# Side-chain variation in a nanobody designed against archaeal Rpo11

The target was the archaeal DNA-directed RNA polymerase subunit Rpo11.

Target sequence: MELQLLDKDKDSIRIQLLDADMTLVQPIINELIKDEGVDEVRHITGHPELDLPVLSIKVNNGKPQTALKRAAKTLSNEYKEALENLK

Starting nanobody, numbered sequentially along the chain: QGQLVESGGGLVQPGGSLRLSCADAGDPLNVLAMAWYRQAPGKERELVARIIGGGEINYADFVKGRFTISRDNAKSTLYLQMNSLKPEDTAMYYCARRDLSGGALLKTYWGQGTRVTVSA

In silico complex, binder last:
């Protein structure tokens, strides 16, 4: 899965998802929805045969790319904790 | 922002109580969460209490046990019952609704806030 920056503003970012599978992207979206610093999340698919999906994130505090990094880190930590509990 | 209106703030002595209200015209079927936040002068806005669409309630550690969040779906109103108030609870209190709107996976609406002052 590759990410391409489409545009970035003070409080928002739009990223195109290249070769993305929604089963890989959905956990990140779920973490963003839980994040108190995230005000808006959109998944823009357009025409399924012509357009690649776009993830749009708007925040109310800090930088939008930081919110994305935080979501990914939280998800990674949850996976690590799940593995620990299987011992 | 325009759909949320807070009320019920005021001046109260330590140990007192206030009940905050938030009038909300949102559709209950699309609501992911409703919450109360607060912001004291010079500090960042922080979560106070949240109701998730499935009914689960979360409280911040600093207010658990003293405050109770509730929602009356018939009146489209969110409440925060605040008991045993302390001077450190002095802040502007905001309600927020997080829902699915206009093709968004998440959209947050904010009220303008109601002031709570707790002083001896």
């Amino acid at each position: 899965m590759e990410l391409q920056l489409l545009d970035k503003d003070k409080d928002s970012i739009r990223i195109q998802l290249l070769d993305a599978d929604m089963t890989l992207v959905q956990p990140i979206i779920n973490e963003l929805i839980k994040d108190e610093g995230v005000d808006e999340v959109r998944h823009i698919t357009g025409h399924p045969e012509l357009d690649l999906p776009v993830l749009s994130i708007k925040v109310n505090n800090g930088k939008p790319q930081t919110a994305l990094k935080r979501a990914a880190k939280t998800l990674s930590n949850e996976y690590k904790e799940a593995l620990e509990n299987l011992k | 922002q325009g759909q949320l209106v807070e009320s019920g703030g005021g001046l109260v002595q330590p140990g007192g109580s206030l009940r905050l209200s938030c009038a909300d015209a949102g559709d209950p079927l699309n609501v992911l969460a409703m919450a109360w936040y607060r912001q004291a002068p010079g500090k960042e806005r922080e979560l106070v209490a949240r109701i998730i669409g499935g009914g689960e309630i979360n409280y911040a550690d600093f207010v658990k046990g003293r405050f109770t969040i509730s929602r009356d779906n018939a009146k489209s109103t969110l409440y925060l019952q605040m008991n045993s108030l302390k001077p450190e609870d002095t802040a502007m209190y905001y309600c927020a609704r997080r829902d699915l709107s206009g093709g968004a996976l998440l959209k947050t609406y904010w009220g303008q806030g109601t002031r709570v002052t707790v002083s001896a």

All structures and effects on binding were computed from models of the complex, and none was measured.

(1) The first mutant carried G102P+L105T+K107R in the binder's CDR3 loop. The starting design served as the template, meaning the best design so far, and had no reliable placement on the target from which to read contacts. The predictions pointed to a probable loss in affinity, so the template was kept. The mutant could not be placed reliably either, and no single edit could be blamed.

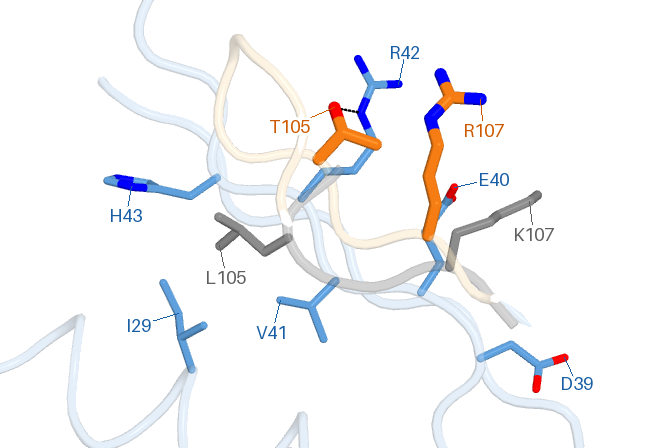
L105T and K107R are shown near target Ile29 and Asp39 to His43, with old side chains gray, new ones orange and target residues blue. These views use one predicted model apiece and draw its polar contacts as dashes; the text goes by what most predictions agree on, which may be fewer bonds.

(2) A104G removed the methyl group of binder Ala104, whose contacts were likewise unknown. Predicted binding went down. Glycine may have made CDR3 more flexible and costlier to order, but there was no dependable model of the complex against which to check this.

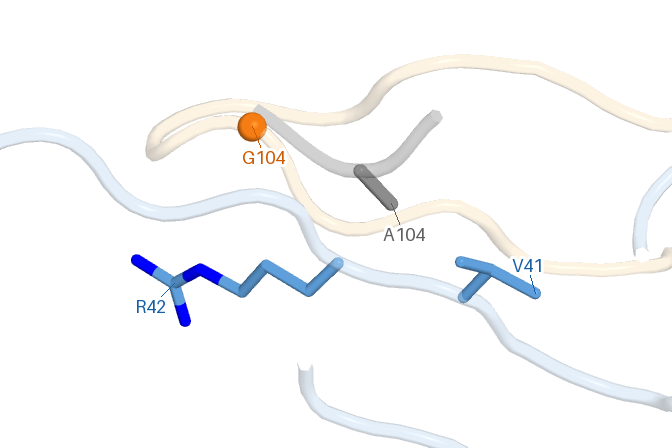
A104G is shown beside target Val41 and Arg42.

(3) L105T alone replaced binder Leu105, which had no assignable partners, with a smaller, polar residue. The edit pushed modelled binding downward. The binder's position remained uncertain, so contacts offered no explanation.

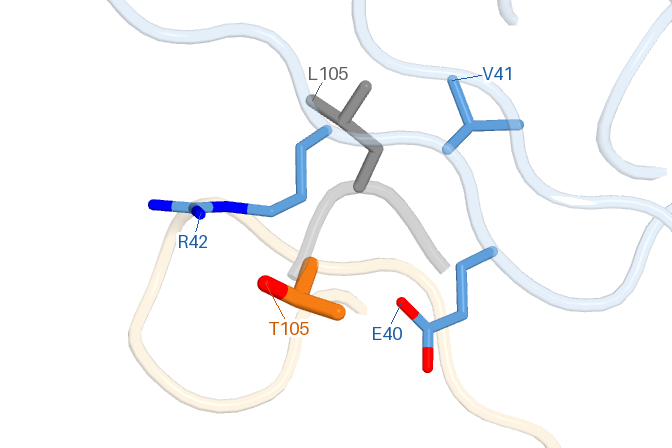
L105T is shown near target Glu40, Val41 and Arg42, with the old binder superimposed on the new pose.

(4) A104E put a longer, acidic side chain in place of binder Ala104, still without defined contacts. This mutant was predicted to underperform the template in binding the target. Added negative charge might have been unwelcome near an acidic target surface, although the models settled on no arrangement that could support this.

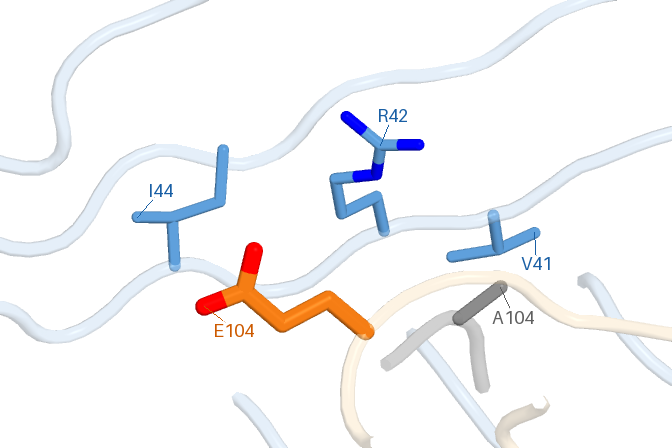
A104E is shown with target Val41, Arg42 and Ile44.

(5) L106V shortened binder Leu106, another CDR3 residue whose partners were unresolved. Under this edit the interface was expected to become weaker. No trustworthy complex emerged, and the shorter reach of valine remained only a possible cause.

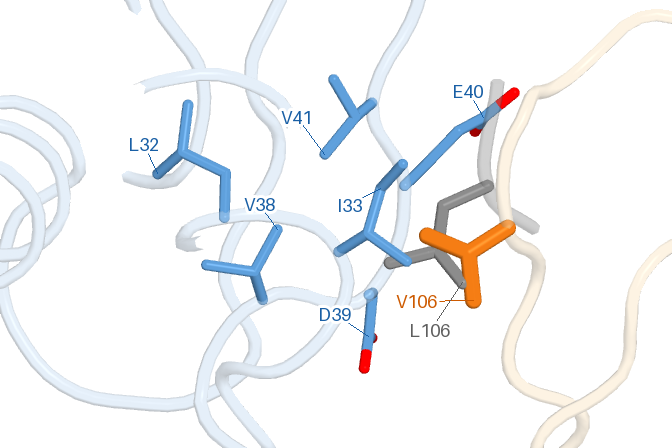
L106V is shown among target Leu32, Ile33 and Val38 to Val41.

(6) N58K introduced a positive charge in CDR2, where binder Asn58 had no established contacts. Predicted binding improved, and the mutant became the template. The complex now adopted a well-defined arrangement, in which binder Lys58 lay against target Glu36 and formed a salt bridge with it. A long cationic side chain reaching this acidic loop residue probably helped to fix the binder's orientation.

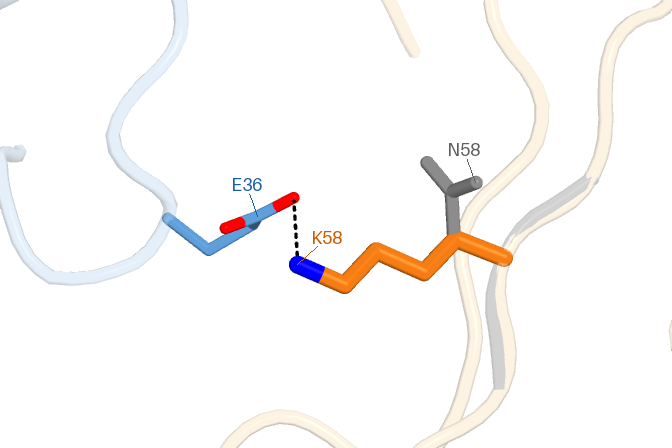
N58K is shown beside target Glu36, with the old binder superimposed on the new pose.

(7) T108I altered binder Thr108 in CDR3, which rested against target Asp39 and hydrogen-bonded to its backbone through both main chain and side chain. The models indicated a large loss in affinity, and the binder no longer had a dependable position. Isoleucine keeps the branched shape of threonine but replaces the hydroxyl with a larger, nonpolar group, suggesting that the hydroxyl's bond to the target backbone mattered.

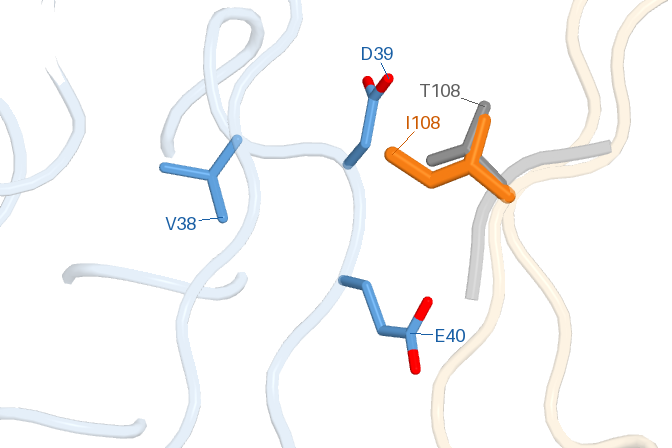
T108I is shown near target Val38, Asp39 and Glu40, with the mutant overlaid on the earlier pose.

(8) R98A truncated binder Arg98, a CDR3 residue that donated hydrogen bonds to the backbone of target Ile33, Asp35 and Val38. Computed binding fell sharply, and the complex became ill-defined. The arginine had probably anchored the binder to carbonyl groups exposed where a target helix gives way to a loop, a role that a methyl group cannot fill.

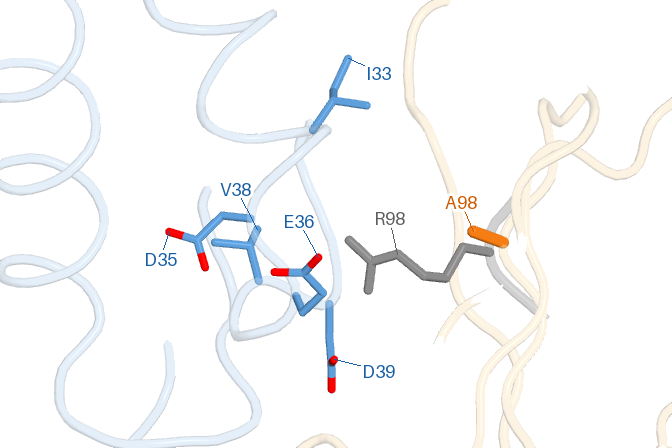
R98A is shown near target Ile33, Asp35 and Val38, with the mutant overlaid on the earlier pose.

(9) L32H+L105Y+L106Y replaced three binder leucines. Leu32 in CDR1 grazed target Ile33, Leu105 lay against target Ile29, Val41 and His43, and Leu106 against target Ile33, Val38, Asp39 and Val41. Both CDR3 leucines also paired their backbones with that of target Val41. The combination drove predicted binding steeply downward and left no credible placement. The tyrosines may have been too bulky to let CDR3 lie along the target strand, but the edits were not tested separately.

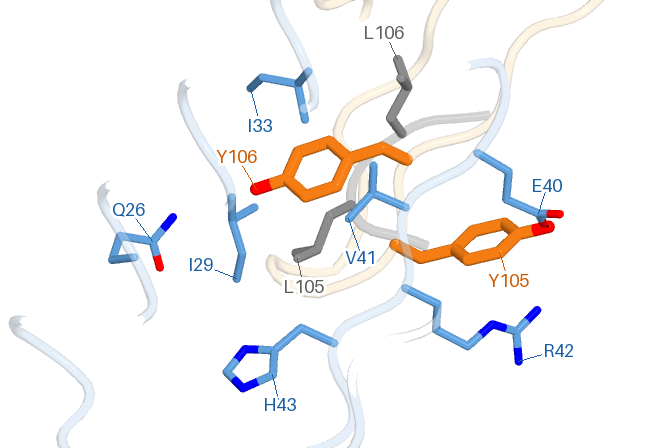
L105Y and L106Y are shown with target Ile29, Ile33, Val41 and His43.

(10) L105T was next made in the template containing Lys58, where binder Leu105 contacted target Ile29, Val41 and His43 and bonded to the Val41 backbone. This mutant outperformed the template in predicted binding and replaced it. Binder Thr105 only brushed target Val41, but the backbone of binder Gly103 gained a hydrogen bond to target Gln26. The smaller residue may have let the loop settle toward the target helix. The same edit had been unfavorable in mutant 3, so its value apparently depended on N58K.

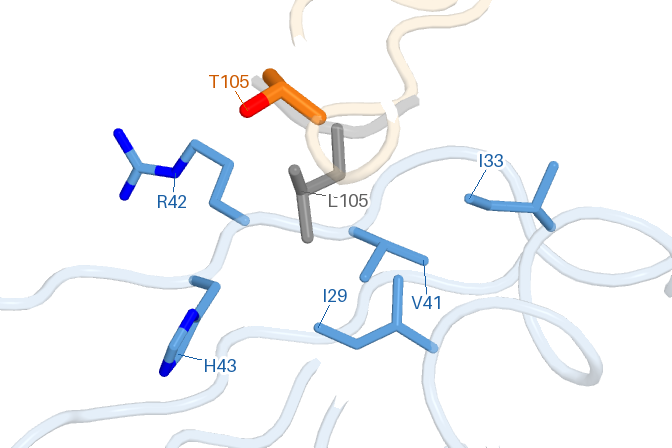
L105T is shown among target Ile29, Ile33, Val41, Arg42 and His43.

(11) R98D+L100W+T105M changed binder Arg98, which bonded to the backbone of target Ile33, Asp35 and Val38, along with Leu100, which leaned on target Ile33, and Thr105, which lightly touched target Val41. Under these edits the interface was expected to become much weaker, and its geometry could no longer be defined. Aspartate cannot donate the hydrogen bonds that arginine did, which would fit mutant 8, though the larger residues at 100 and 105 may also have contributed.

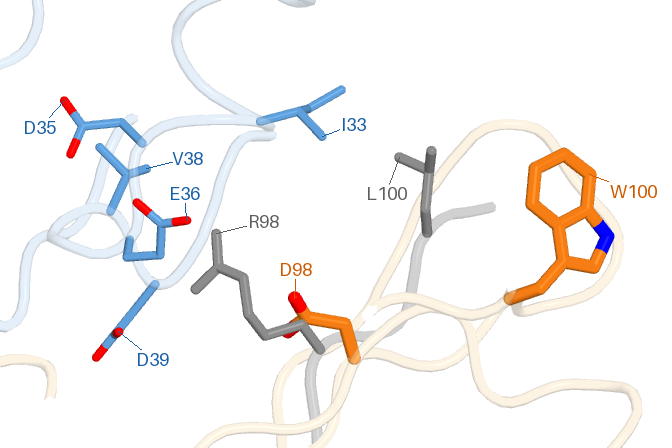
R98D and L100W are shown near target Ile33, Asp35 and Val38, with the mutant overlaid on the earlier pose.

(12) T105V exchanged the hydroxyl of binder Thr105, in marginal contact with target Val41, for a methyl group. Predicted binding deteriorated. Val105 packed against target Ile29, Val41 and Arg42 and restored the backbone bond to Val41. However, binder Gly103 lost its bond to target Gln26, and binder Lys107 came close to the like charge of target Arg42. As with leucine, closer hydrophobic packing here seemed to come at the expense of the rest of the loop.

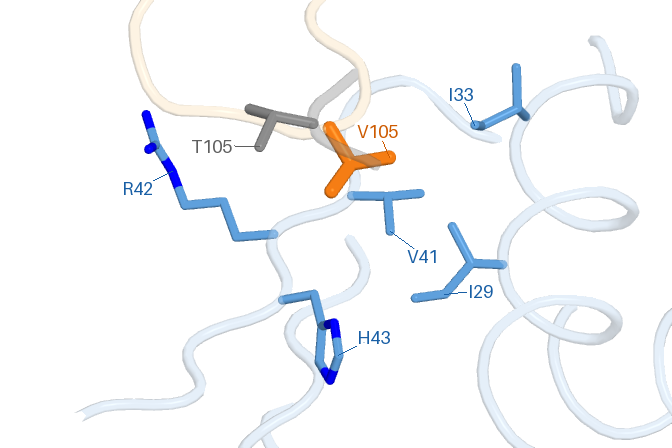
T105V is shown with target Ile29, Val41 and Arg42.

(13) G102P+A104G+K107S was confined to CDR3. Binder Gly102 had no persistent partner, Ala104 skimmed target Gln26, Ile29, Ile33, Val41 and His43, and Lys107 formed a salt bridge with target Glu40. The computed result was a probable loss in affinity. Pro102 also lacked a lasting contact, Gly104 only grazed target Ile33 and Val41, and Ser107 scarcely reached target Asp39 and Glu40. Both the salt bridge and the bond from binder Gly103 to target Gln26 disappeared, perhaps through a change in loop shape that could not be traced to one edit.

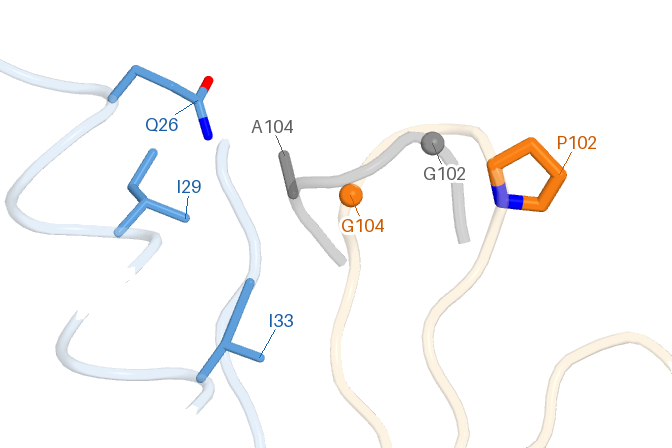
G102P and A104G are shown near target Gln26, Ile29 and Ile33.

(14) L106I substituted an isomer for binder Leu106, which sat among target Ile33, Val38, Asp39 and Val41 and paired with the Val41 backbone. Predicted binding dropped greatly, and the mutant could not be placed with confidence. Since size and hydrophobicity were nearly unchanged, shape was the likely cause. Isoleucine branches next to the backbone, as does the valine of mutant 5, and such branching may fit poorly between the target's helix and strand.

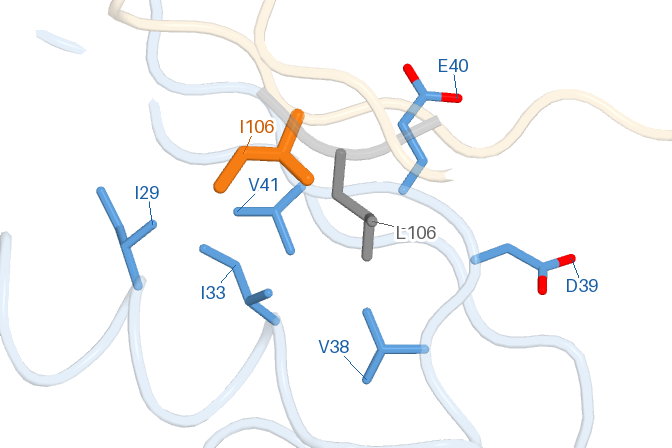
L106I is shown among target Ile33, Val38, Asp39 and Val41.

(15) T108N placed an amide at binder Thr108, which contacted target Asp39 and hydrogen-bonded to its backbone. The edit pushed modelled binding far downward. Asn108 kept the packing and main-chain pairing, but its side chain bonded to the Asp39 side chain instead of the backbone. In the framework, binder Tyr37 lost its bond to the backbone of target Glu36, and binder Glu44 lost its contacts with target Asn61 and Gly62. The longer side chain may therefore have shifted the whole binder.

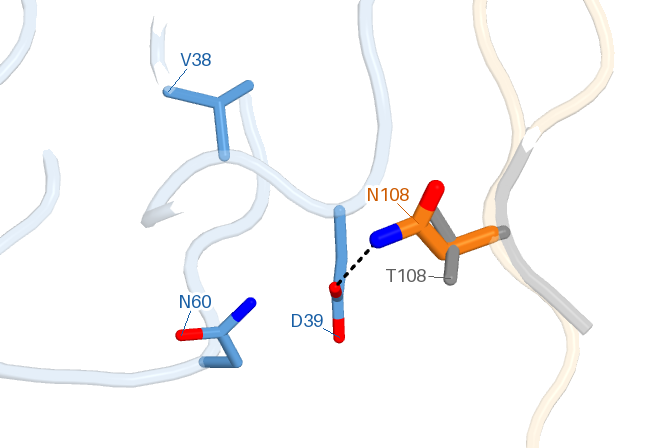
T108N is shown with target Val38, Asp39 and Asn60.

(16) K107Y put an aromatic ring in place of binder Lys107, which lay against target Glu40 in a salt bridge. This mutant was predicted to underperform the template by a wide margin, and it had no well-defined binding mode. Loss of the charge pair, difficulty in fitting a rigid ring beside the target strand, or both could have been responsible.

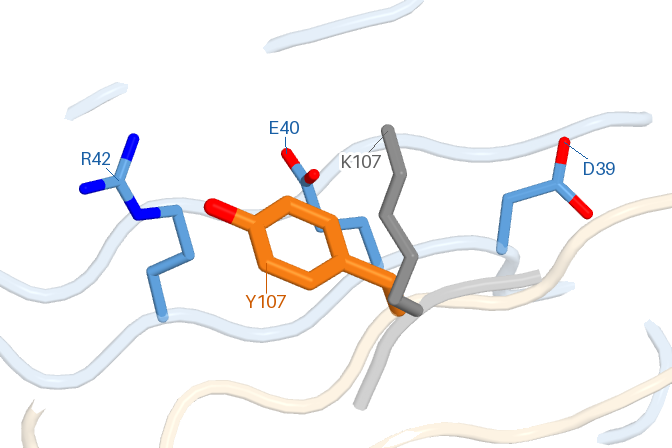
K107Y is shown beside target Asp39, Glu40 and Arg42.

(17) R98H again changed binder Arg98, the hydrogen-bond donor to the backbone of target Ile33, Asp35 and Val38. With this edit the modelled interface became far weaker, and the binder's placement was uncertain. Histidine is shorter and mostly uncharged, and probably could not span the same carbonyl groups. Together with mutants 8 and 11, this suggested a need for the reach and hydrogen bonding of arginine.

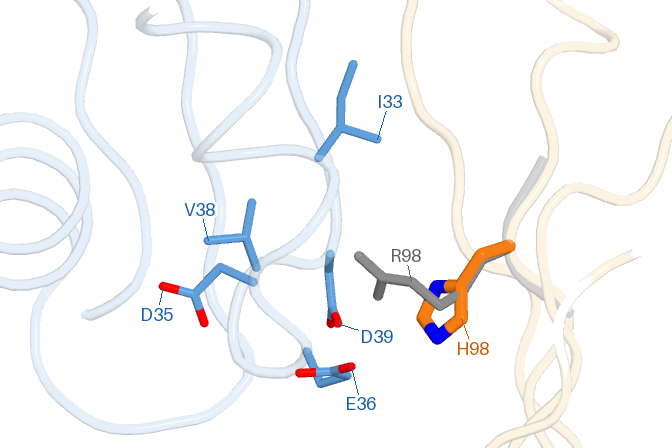
R98H is shown near target Ile33, Asp35 and Val38, with the mutant overlaid on the earlier pose.

(18) L32Y+G103S+K107S altered binder Leu32, in slight contact with target Ile33, Gly103, whose backbone bonded to target Gln26, and Lys107, the salt-bridge partner of target Glu40. Predicted binding improved, and all three edits entered the template. Tyr32 packed against target Ile33, Ser103 kept the backbone bond to target Gln26 and added another through its hydroxyl, and Ser107 hydrogen-bonded to target Arg42. Fuller cover of the helix and a neutral partner for the arginine were plausible benefits, although none was isolated. The salt bridge was evidently dispensable in this combination.

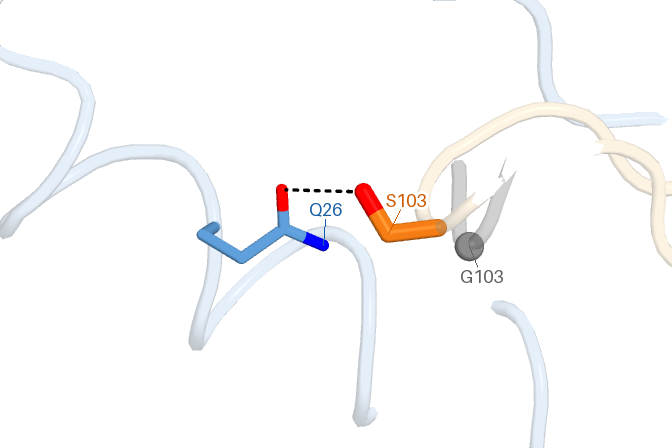
G103S is shown beside target Gln26.

(19) A104T enlarged binder Ala104, which in this template rested on target Ile29. The predictions indicated a probable gain in affinity, and the edit was retained. Thr104 kept that contact and also reached target His43. A compact, uncharged side chain may have bridged helix and strand, whereas glycine offered no packing and glutamate was long and charged, although those were tested in earlier templates.

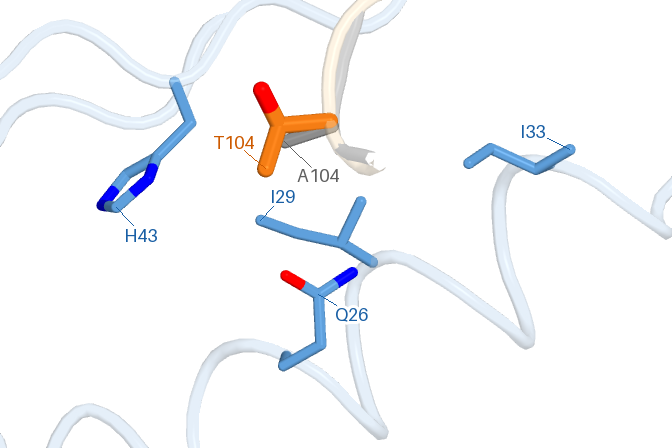
A104T is shown with target Gln26, Ile29, Ile33 and His43.

The best design overall was mutant 19, which carried L32Y+N58K+G103S+A104T+L105T+K107S relative to the start. It was predicted to bind far better than the starting design, with a confidently modelled interface.

Final sequence: QGQLVESGGGLVQPGGSLRLSCADAGDPLNVYAMAWYRQAPGKERELVARIIGGGEIKYADFVKGRFTISRDNAKSTLYLQMNSLKPEDTAMYYCARRDLSGSTTLSTYWGQGTRVTVSA

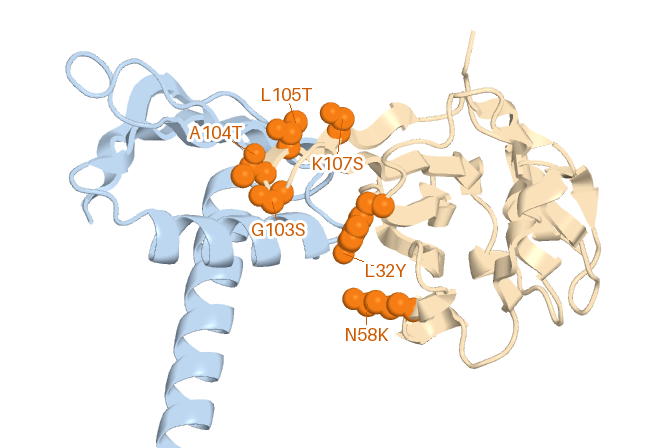
The whole final complex is shown with the target pale blue, the binder pale orange and the side chains that differ from the start as orange spheres.

Taken together, the predictions favored a binder whose CDR3 paired with the target strand at Asp39 and Val41 while covering the adjacent helix. Three binder positions appeared to carry this arrangement: an arginine at 98 to bond to the backbone of target Ile33, Asp35 and Val38, a leucine at 106 to fit between helix and strand, and a threonine at 108 to engage the backbone of target Asp39. Positive charge was favored opposite target Glu36, which formed salt bridges with binder Arg50 and Lys58 and was flanked by binder Tyr37 and Leu47. The framework extended the interface, with binder Glu44 and Arg45 meeting the target loop around Asn61, and binder Trp110 meeting target Asp39 and Asn60.

Around this core, the models favored binder Tyr32 and Leu100 against target Ile33, and small hydroxyl-bearing residues along CDR3: Ser103 facing target Gln26, Thr104 against target Ile29 and His43, and Thr105 and Ser107 beside target Arg42. The edits at 32, 103 and 107 were supported only as a group, and threonine at 105 only once Lys58 was present. The predictions disfavored shorter residues at 98, branching next to the backbone at 106, isoleucine or asparagine at 108, tyrosine at 107, and glycine or glutamate at 104. They also disfavored hydrophobic packing at 105 where it came with loss of the bond to target Gln26.